# Substitutions in a minibinder against a ferritin/DPS domain protein

The target is a bacterial ferritin/DPS domain-containing protein.

Target sequence: MVCFLEAADFSFFQKGHIMKTNIGMTKAESSKVVEILSHYLADSYYLYIKTHNFHWNVTGMYFQNLHKLFDEQYSALFESLDQIAERIRSLGEFVPATFAQLKELTCLKETKDIPKDREMIKMLLEDHETIIRNLRTWIEEVDEAGDAGTSDFLTARIEEHEKIAWMLRSHFD

Starting binder sequence: GLDEEDREFFRMISRLVNAYADFVDYRLGLLAEAGDTPRTRARRARLLRDFAQFLESQAEFVREYLAAKS

This is the structural model for those sequences.
């Protein structure tokens, strides 16, 4: 039992830099799920940066409250980046982690100007809602690929985005 | 004025607490309709634990606000 892994391990190290997975998914299936997760990672990075920007740059009567709210939201988004990336790695592929790669993958837009506080809230809400809509579609595709683990992960992510959107939406009555 | 700043600070606290409480109530309703299973019990427990953590964060935030005003 123990000795058979030593021979395979030596051969693997000579031939490549990453051991192929054997988790009951075809390469086509895992590649599709990784593609989906890579788009979601890029969107999450962009929204993290936007929320962080707004945390730094918010002004107005509600500064203290929004400064704190945006802090909590970008911190949650930042933590989610690692979870998405680890899911990609568990499927046997490297994570797209350069600015150029993330820019190619995201559907979100950067903010060039510093919006007023109410517009900041609206822009974040719209981005979270875009991600929620995409996640609903992506979950169906992940389910078709047979990856229940990623499907459960993305379902938990929808709930978190829905909570954030609900909190942001409350500022508009 | 200083009175207005304090009132707006606590109006926003109230807004967020009420919004989160409404979200929790909504999610608890969905879990109740899904039935009493180990999975729904675990989700309910996490939902309530997260809300408790949020309330603790708000209490800390109020204390920080008071310290900054002193």
């Amino acid at each position: 039992m123990v000795c058979f892994l030593e021979a395979a391990d030596f051969s693997f190290f000579q031939k490549g830099h990453i051991m192929k997975t054997n988790i009951g998914m075809t390469k086509a299936e895992s590649s599709k799920v990784v593609e989906i997760l890579s788009h979601y990672l890029a969107d999450s990075y962009y929204l993290y940066i936007k929320t962080h920007n707004f945390h730094w740059n918010v002004t107005g009567m509600y500064f203290q409250n929004l400064h704190k709210l945006f802090d909590e939201q970008y911190s949650a988004l930042f933590e989610s980046l690692d979870q998405i990336a680890e899911r990609i790695r568990s499927l046997g592929e490297f994570v797209p982690a350069t600015f150029a790669q993330l820019k190619e993958l995201t559907c979100l837009k950067e903010t060039k100007d510093i919006p007023k506080d109410r517009e900041m809230i609206k822009m974040l809400l719209e981005d979270h809602e875009t991600i929620i809509r995409n996640l609903r579609t992506w979950i169906e595709e992940v389910d078709e690929a047979g990856d229940a683990g990623t499907s459960d992960f993305l379902t938990a992510r929808i709930e978190e985005h829905e909570k954030i959107a609900w909190m942001l939406r409350s500022h508009f009555d | 004025g200083l009175d207005e700043e304090d009132r707006e600070f606590f109006r926003m606290i109230s807004r967020l607490v009420n919004a989160y409480a409404d979200f929790v109530d909504y999610r608890l309703g969905l879990l109740a309709e899904a039935g009493d299973t180990p999975r729904t019990r675990a989700r309910r427990a996490r939902l309530l634990r997260d809300f408790a953590q949020f309330l603790e964060s708000q209490a800390e935030f109020v204390r920080e606000y008071l310290a900054a005003k002193s």

Every structure and outcome described here is a computed prediction, and none comes from a measurement.

## E5M/D22S/F54W/Q58L

What does E5M/D22S/F54W/Q58L do to the starting design? The modelled interaction gets weaker. In the starting binder, D22 on helix 1 rests against target W166, and F54 on helix 2 against target M167. Binder Q58 grazes target E72, while E5 has no lasting partner. The mutant cannot be placed reliably on the target, and no single substitution can be blamed. The starting design remains the current lead.

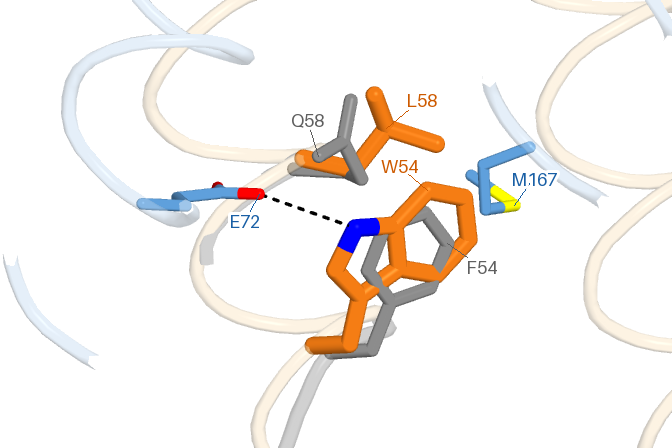
F54W and Q58L with target E72 and M167, showing old side chains in gray, new ones in orange and target residues in blue. Only one of the repeated predictions is pictured each time, with dashes for its possible hydrogen bonds; the text follows the consensus of the predictions, so the two can differ.

## D22V

How does D22V fare alone? It weakens the modelled interaction and is dropped. Where the binder's aspartate lies against target W166, valine leaves the whole binding arrangement uncertain. A hydrophobic residue might seem a natural neighbour for tryptophan, but valine branches close to the backbone and removes a charge, and either could unsettle this part of helix 1.

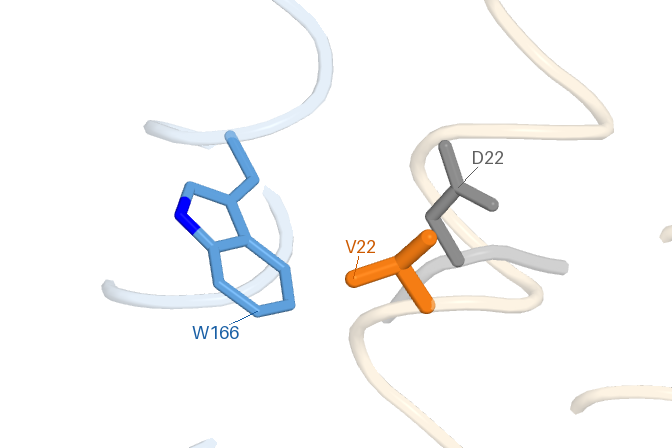
D22V on the binder, with target W166.

## F61L

What follows from F61L on helix 2? The modelled interaction gets stronger, and this mutant becomes the current lead. Leucine meets the same target residues as phenylalanine: Q64, N65 and K68. With the partners unchanged, the reason is unclear, though a smaller aliphatic group may fit more comfortably among these polar side chains.

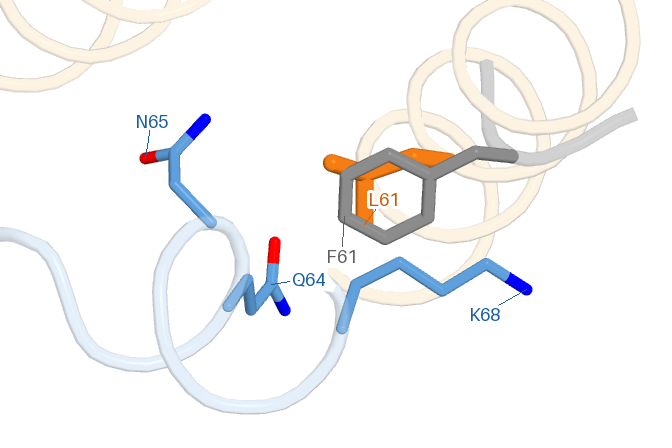
F61L beside target Q64, N65 and K68.

## E8Q/I13S/L16E/F23W

How does the current lead respond to E8Q/I13S/L16E/F23W, all on helix 1? The result is a stronger modelled interaction, and all four substitutions are carried forward.

Binder position 16 trades a hydrophobic contact with target M167 for a hydrogen bond and close contact with target H171, while binder A19 now meets M167. The larger ring of W23 keeps target K163 and W166 and also reaches E162. Binder Q8 retains the contact with target M61 and the hydrogen bond to Y62, though it no longer nestles against Y62. Position 13 still only brushes target N65. The new hydrogen bond and broader ring are plausible contributors, but neither is tested alone.

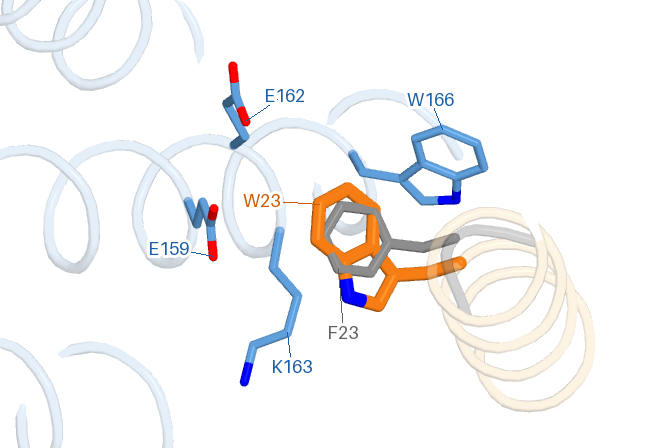
F23W with target E159, E162, K163 and W166.

## E60R

What does the charge reversal E60R bring? It makes the modelled interaction weaker, so E60 stays. This helix 2 glutamate has no stable target contact, but arginine puts a positive charge near target K68. Repulsion probably outweighs the hydrogen bond that appears between binder S13 and target N65.

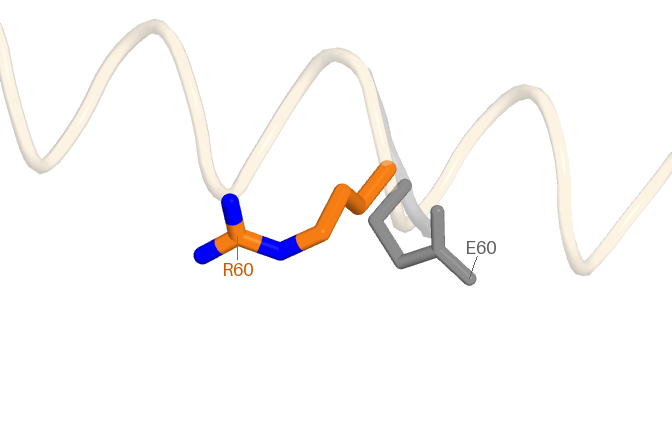
E60R on the binder, with no target residue near enough to be drawn.

## R27L

What is the effect of R27L on helix 1? The modelled interaction weakens, and the current lead keeps its arginine. Binder R27 both lies against target E159 and forms a salt bridge with it. Leucine preserves the contact but cannot pair with the carboxylate, which suggests that the charge is what counts here.

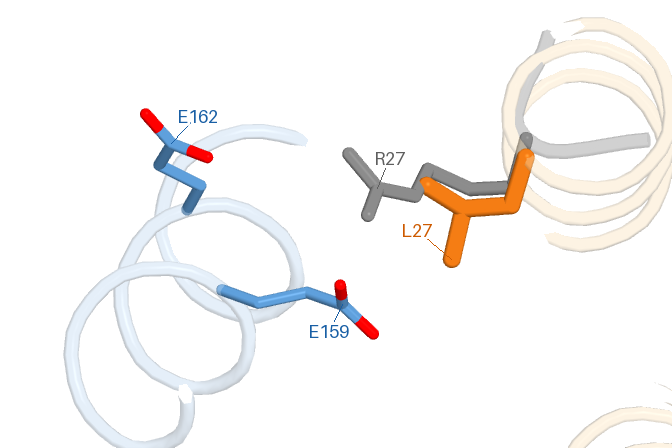
R27L with target E159 and E162.

## Q58T

Does Q58T change anything? The modelled interaction stays about as strong, and the mutant is set aside. On helix 2, glutamine has no consistent partner and threonine only skims target K68. Binder S13 also gains a hydrogen bond to target N65, without evident benefit overall.

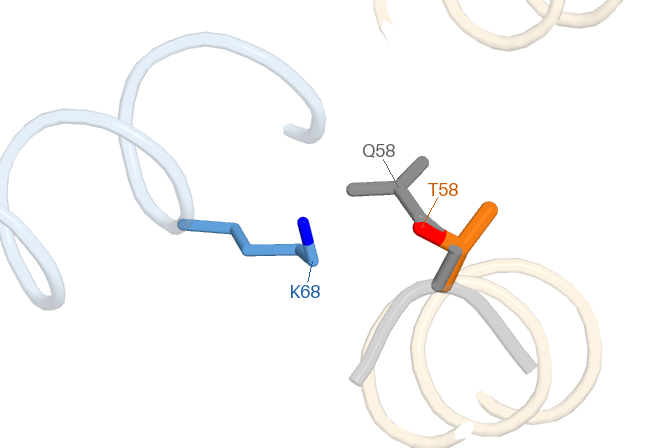
Q58T near target K68.

## Y65H

What comes of Y65H, near the end of helix 2? There is little change in the modelled interaction, so Y65 is retained. Both rings sit against target Q64, and histidine adds a hydrogen bond to it. That bond may simply replace ones the same groups would make with water.

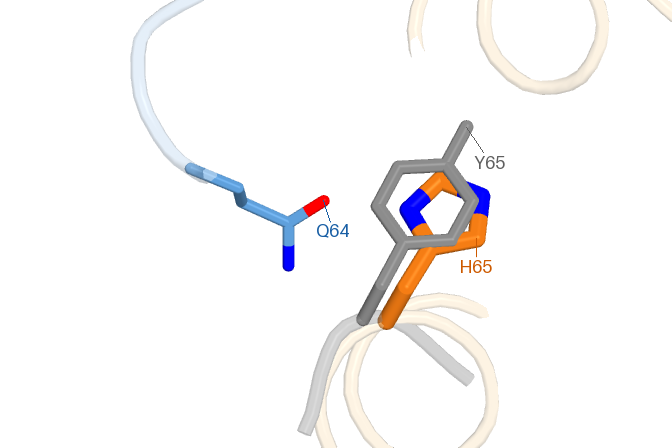
Y65H next to target Q64.

## S13D

How does S13D compare with the current lead? The two are about level in modelled strength, and serine stays. Either side chain makes only glancing contact with target N65, so this helix 1 position may be too peripheral for the added charge to matter.

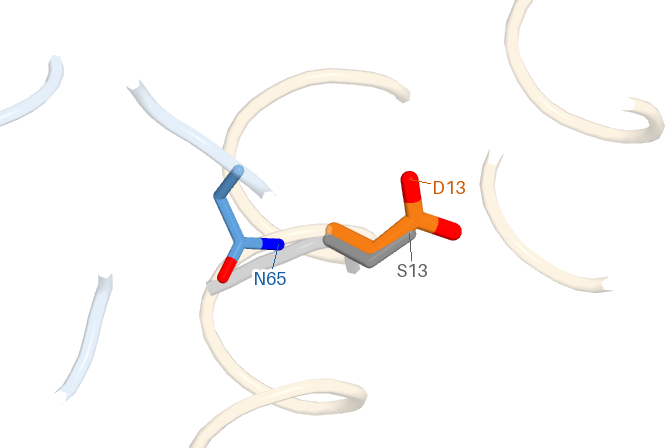
S13D with target N65.

## F9M/W23Y/Y65F

What happens with F9M/W23Y/Y65F? The modelled interaction holds roughly steady, and the current lead is unchanged.

Binder M9 keeps the contact with target Q64 and a backbone hydrogen bond to N65, but loses the packing against N65. Y23 still meets target K163 and W166 but not E162, and F65 lets go of target Q64. Elsewhere, binder R15 gains contact with target H171, binder L61 with target N65, and binder E64 forms a salt bridge with target K68. These gains may offset the losses.

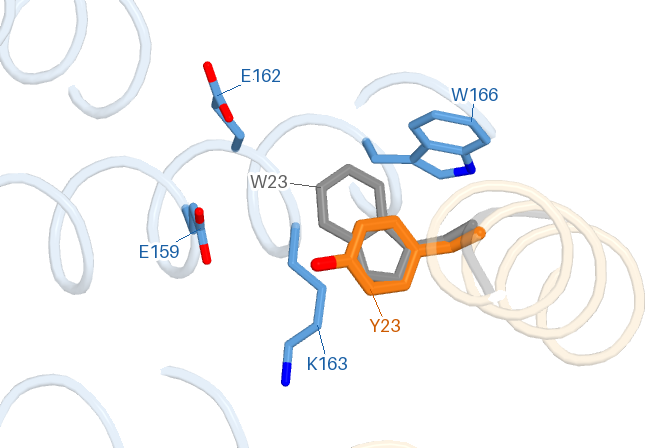
W23Y with target E159, E162, K163 and W166.

## Q8E/S14A/Q58T

Where does Q8E/S14A/Q58T take the design? The modelled interaction grows stronger, making this mutant the current lead.

The restored binder E8 lies against both M61 and Y62 of the target and keeps the hydrogen bond to Y62. Binder T58 now hydrogen bonds to target K68, as binder S13 does to target N65. Position 14 has no regular target contact before or after, although alanine may stabilize helix 1. Since Q58T alone makes little difference, the gain seems to need at least one of its companions.

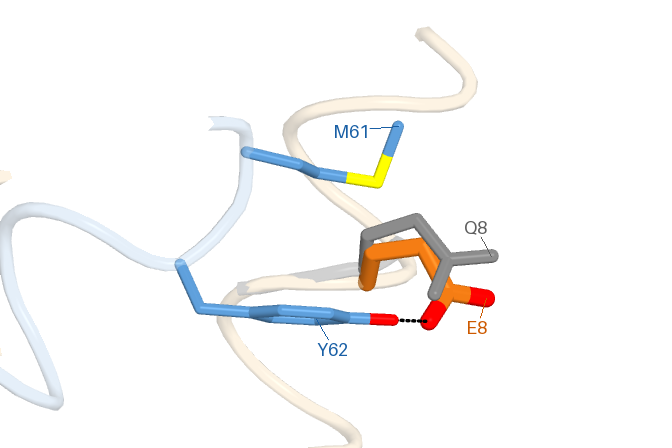
Q8E beside target M61 and Y62.

## R15Y

What does R15Y do on helix 1? The modelled interaction becomes far weaker, and the substitution is discarded. Binder R15 hydrogen bonds to the backbone of target S170 and forms a salt bridge with D173, the target's last residue. Tyrosine keeps the backbone bond and settles against S170, but the salt bridge disappears. Losing that charge pair is the likeliest cause.

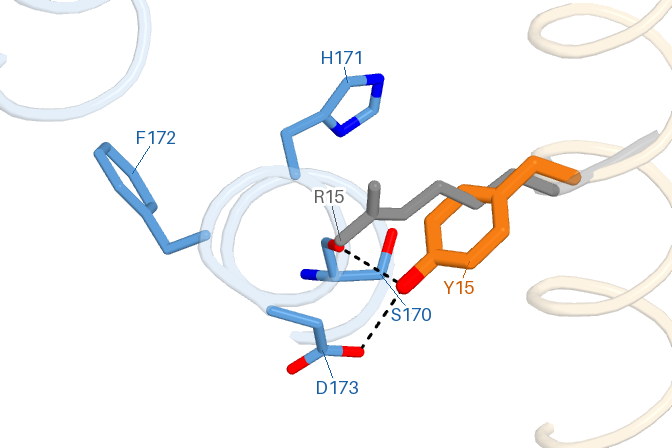
R15Y with target S170, H171, F172 and D173.

## W23Q

How does the design take W23Q? A much weaker modelled interaction results, so tryptophan stays. Binder W23 spans target E162, K163 and W166, whereas the glutamine mutant has no dependable position on the target. Phenylalanine, tyrosine and tryptophan all maintain contact with K163 and W166, suggesting that this patch needs a flat aromatic surface that glutamine cannot supply.

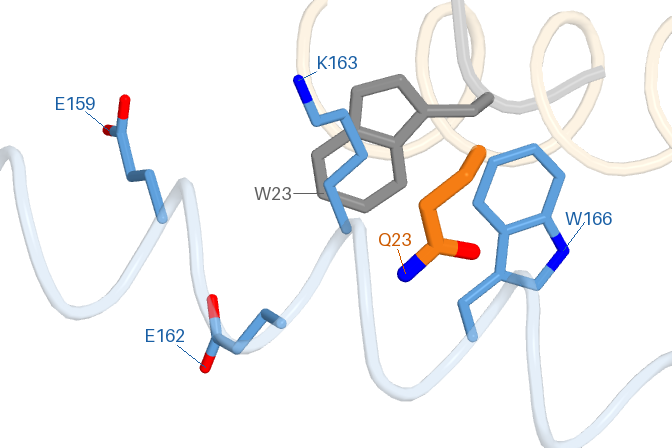
W23Q with target E159, E162, K163 and W166.

## F9A/D22E/Y26Q/R27T

What is the outcome of F9A/D22E/Y26Q/R27T along helix 1? The modelled interaction weakens sharply, and none of the four is kept.

Binder A9 makes a backbone hydrogen bond to target N65 but lacks the ring that covers Q64 and N65. E22 has only marginal contact with target W166, although Q26 still leans on it. T27 gives up the salt bridge to target E159 and hardly reaches that residue. Target M167 loses binder A19 and gains binder E16. The missing salt bridge echoes R27L, but its share of the loss cannot be separated out.

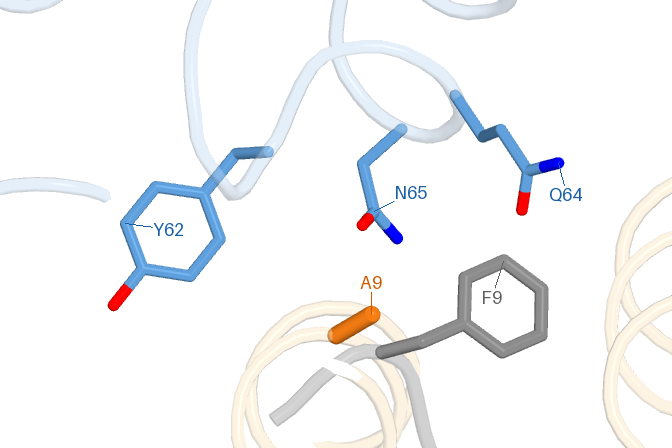
F9A with target Y62, Q64 and N65.

## L66R

Does L66R, near the binder's C-terminus, make a difference? It strengthens the modelled interaction and is adopted. Neither leucine nor arginine holds a contact with the target, though binder R15, on the other helix, gains one with target H171. The contacts at position 66 do not explain the result.

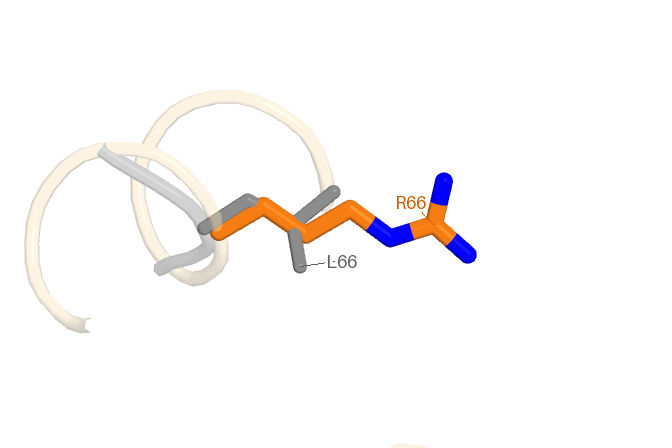
L66R on the binder, with no target residue close enough to appear.

## The resulting design

The L66R mutant is the best design overall. It differs from the start by I13S/S14A/L16E/F23W/Q58T/F61L/L66R. Its interface is predicted with confidence, and its modelled interaction is far stronger than that of the starting binder.

Final binder sequence: GLDEEDREFFRMSAREVNAYADWVDYRLGLLAEAGDTPRTRARRARLLRDFAQFLESTAELVREYRAAKS

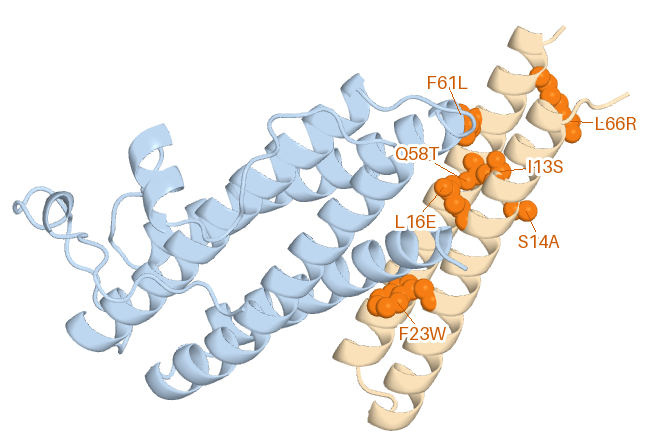
The whole final complex, with the target in pale blue, the binder in pale orange and side chains that differ from the start as orange spheres.

## What this target wants from a binder

The predictions favor an aromatic ring at binder position 23, against target K163 and W166, with tryptophan also reaching E162. They also favor arginines at 15 and 27, paired with target D173 and E159. Single substitutions support all three positions, as well as aspartate over valine at 22 and leucine over phenylalanine at 61.

Other features are favored only as parts of combinations: binder E8 at target M61 and Y62, and hydrogen bonds from binder E16 to target H171, S13 to N65, and T58 to K68. Around them, the binder's unchanged F9, M12, A19, Y20, Y26 and F54 supply nonpolar surface, and its R39 pairs with target D152. Positions 13 and 65 tolerate the alternatives tried, and an extra hydrogen bond alone does not guarantee a predicted gain.

The predictions argue against removing either helix 1 salt bridge, replacing the ring at 23 with a flexible polar side chain, or placing a positive charge at binder position 60, near target K68.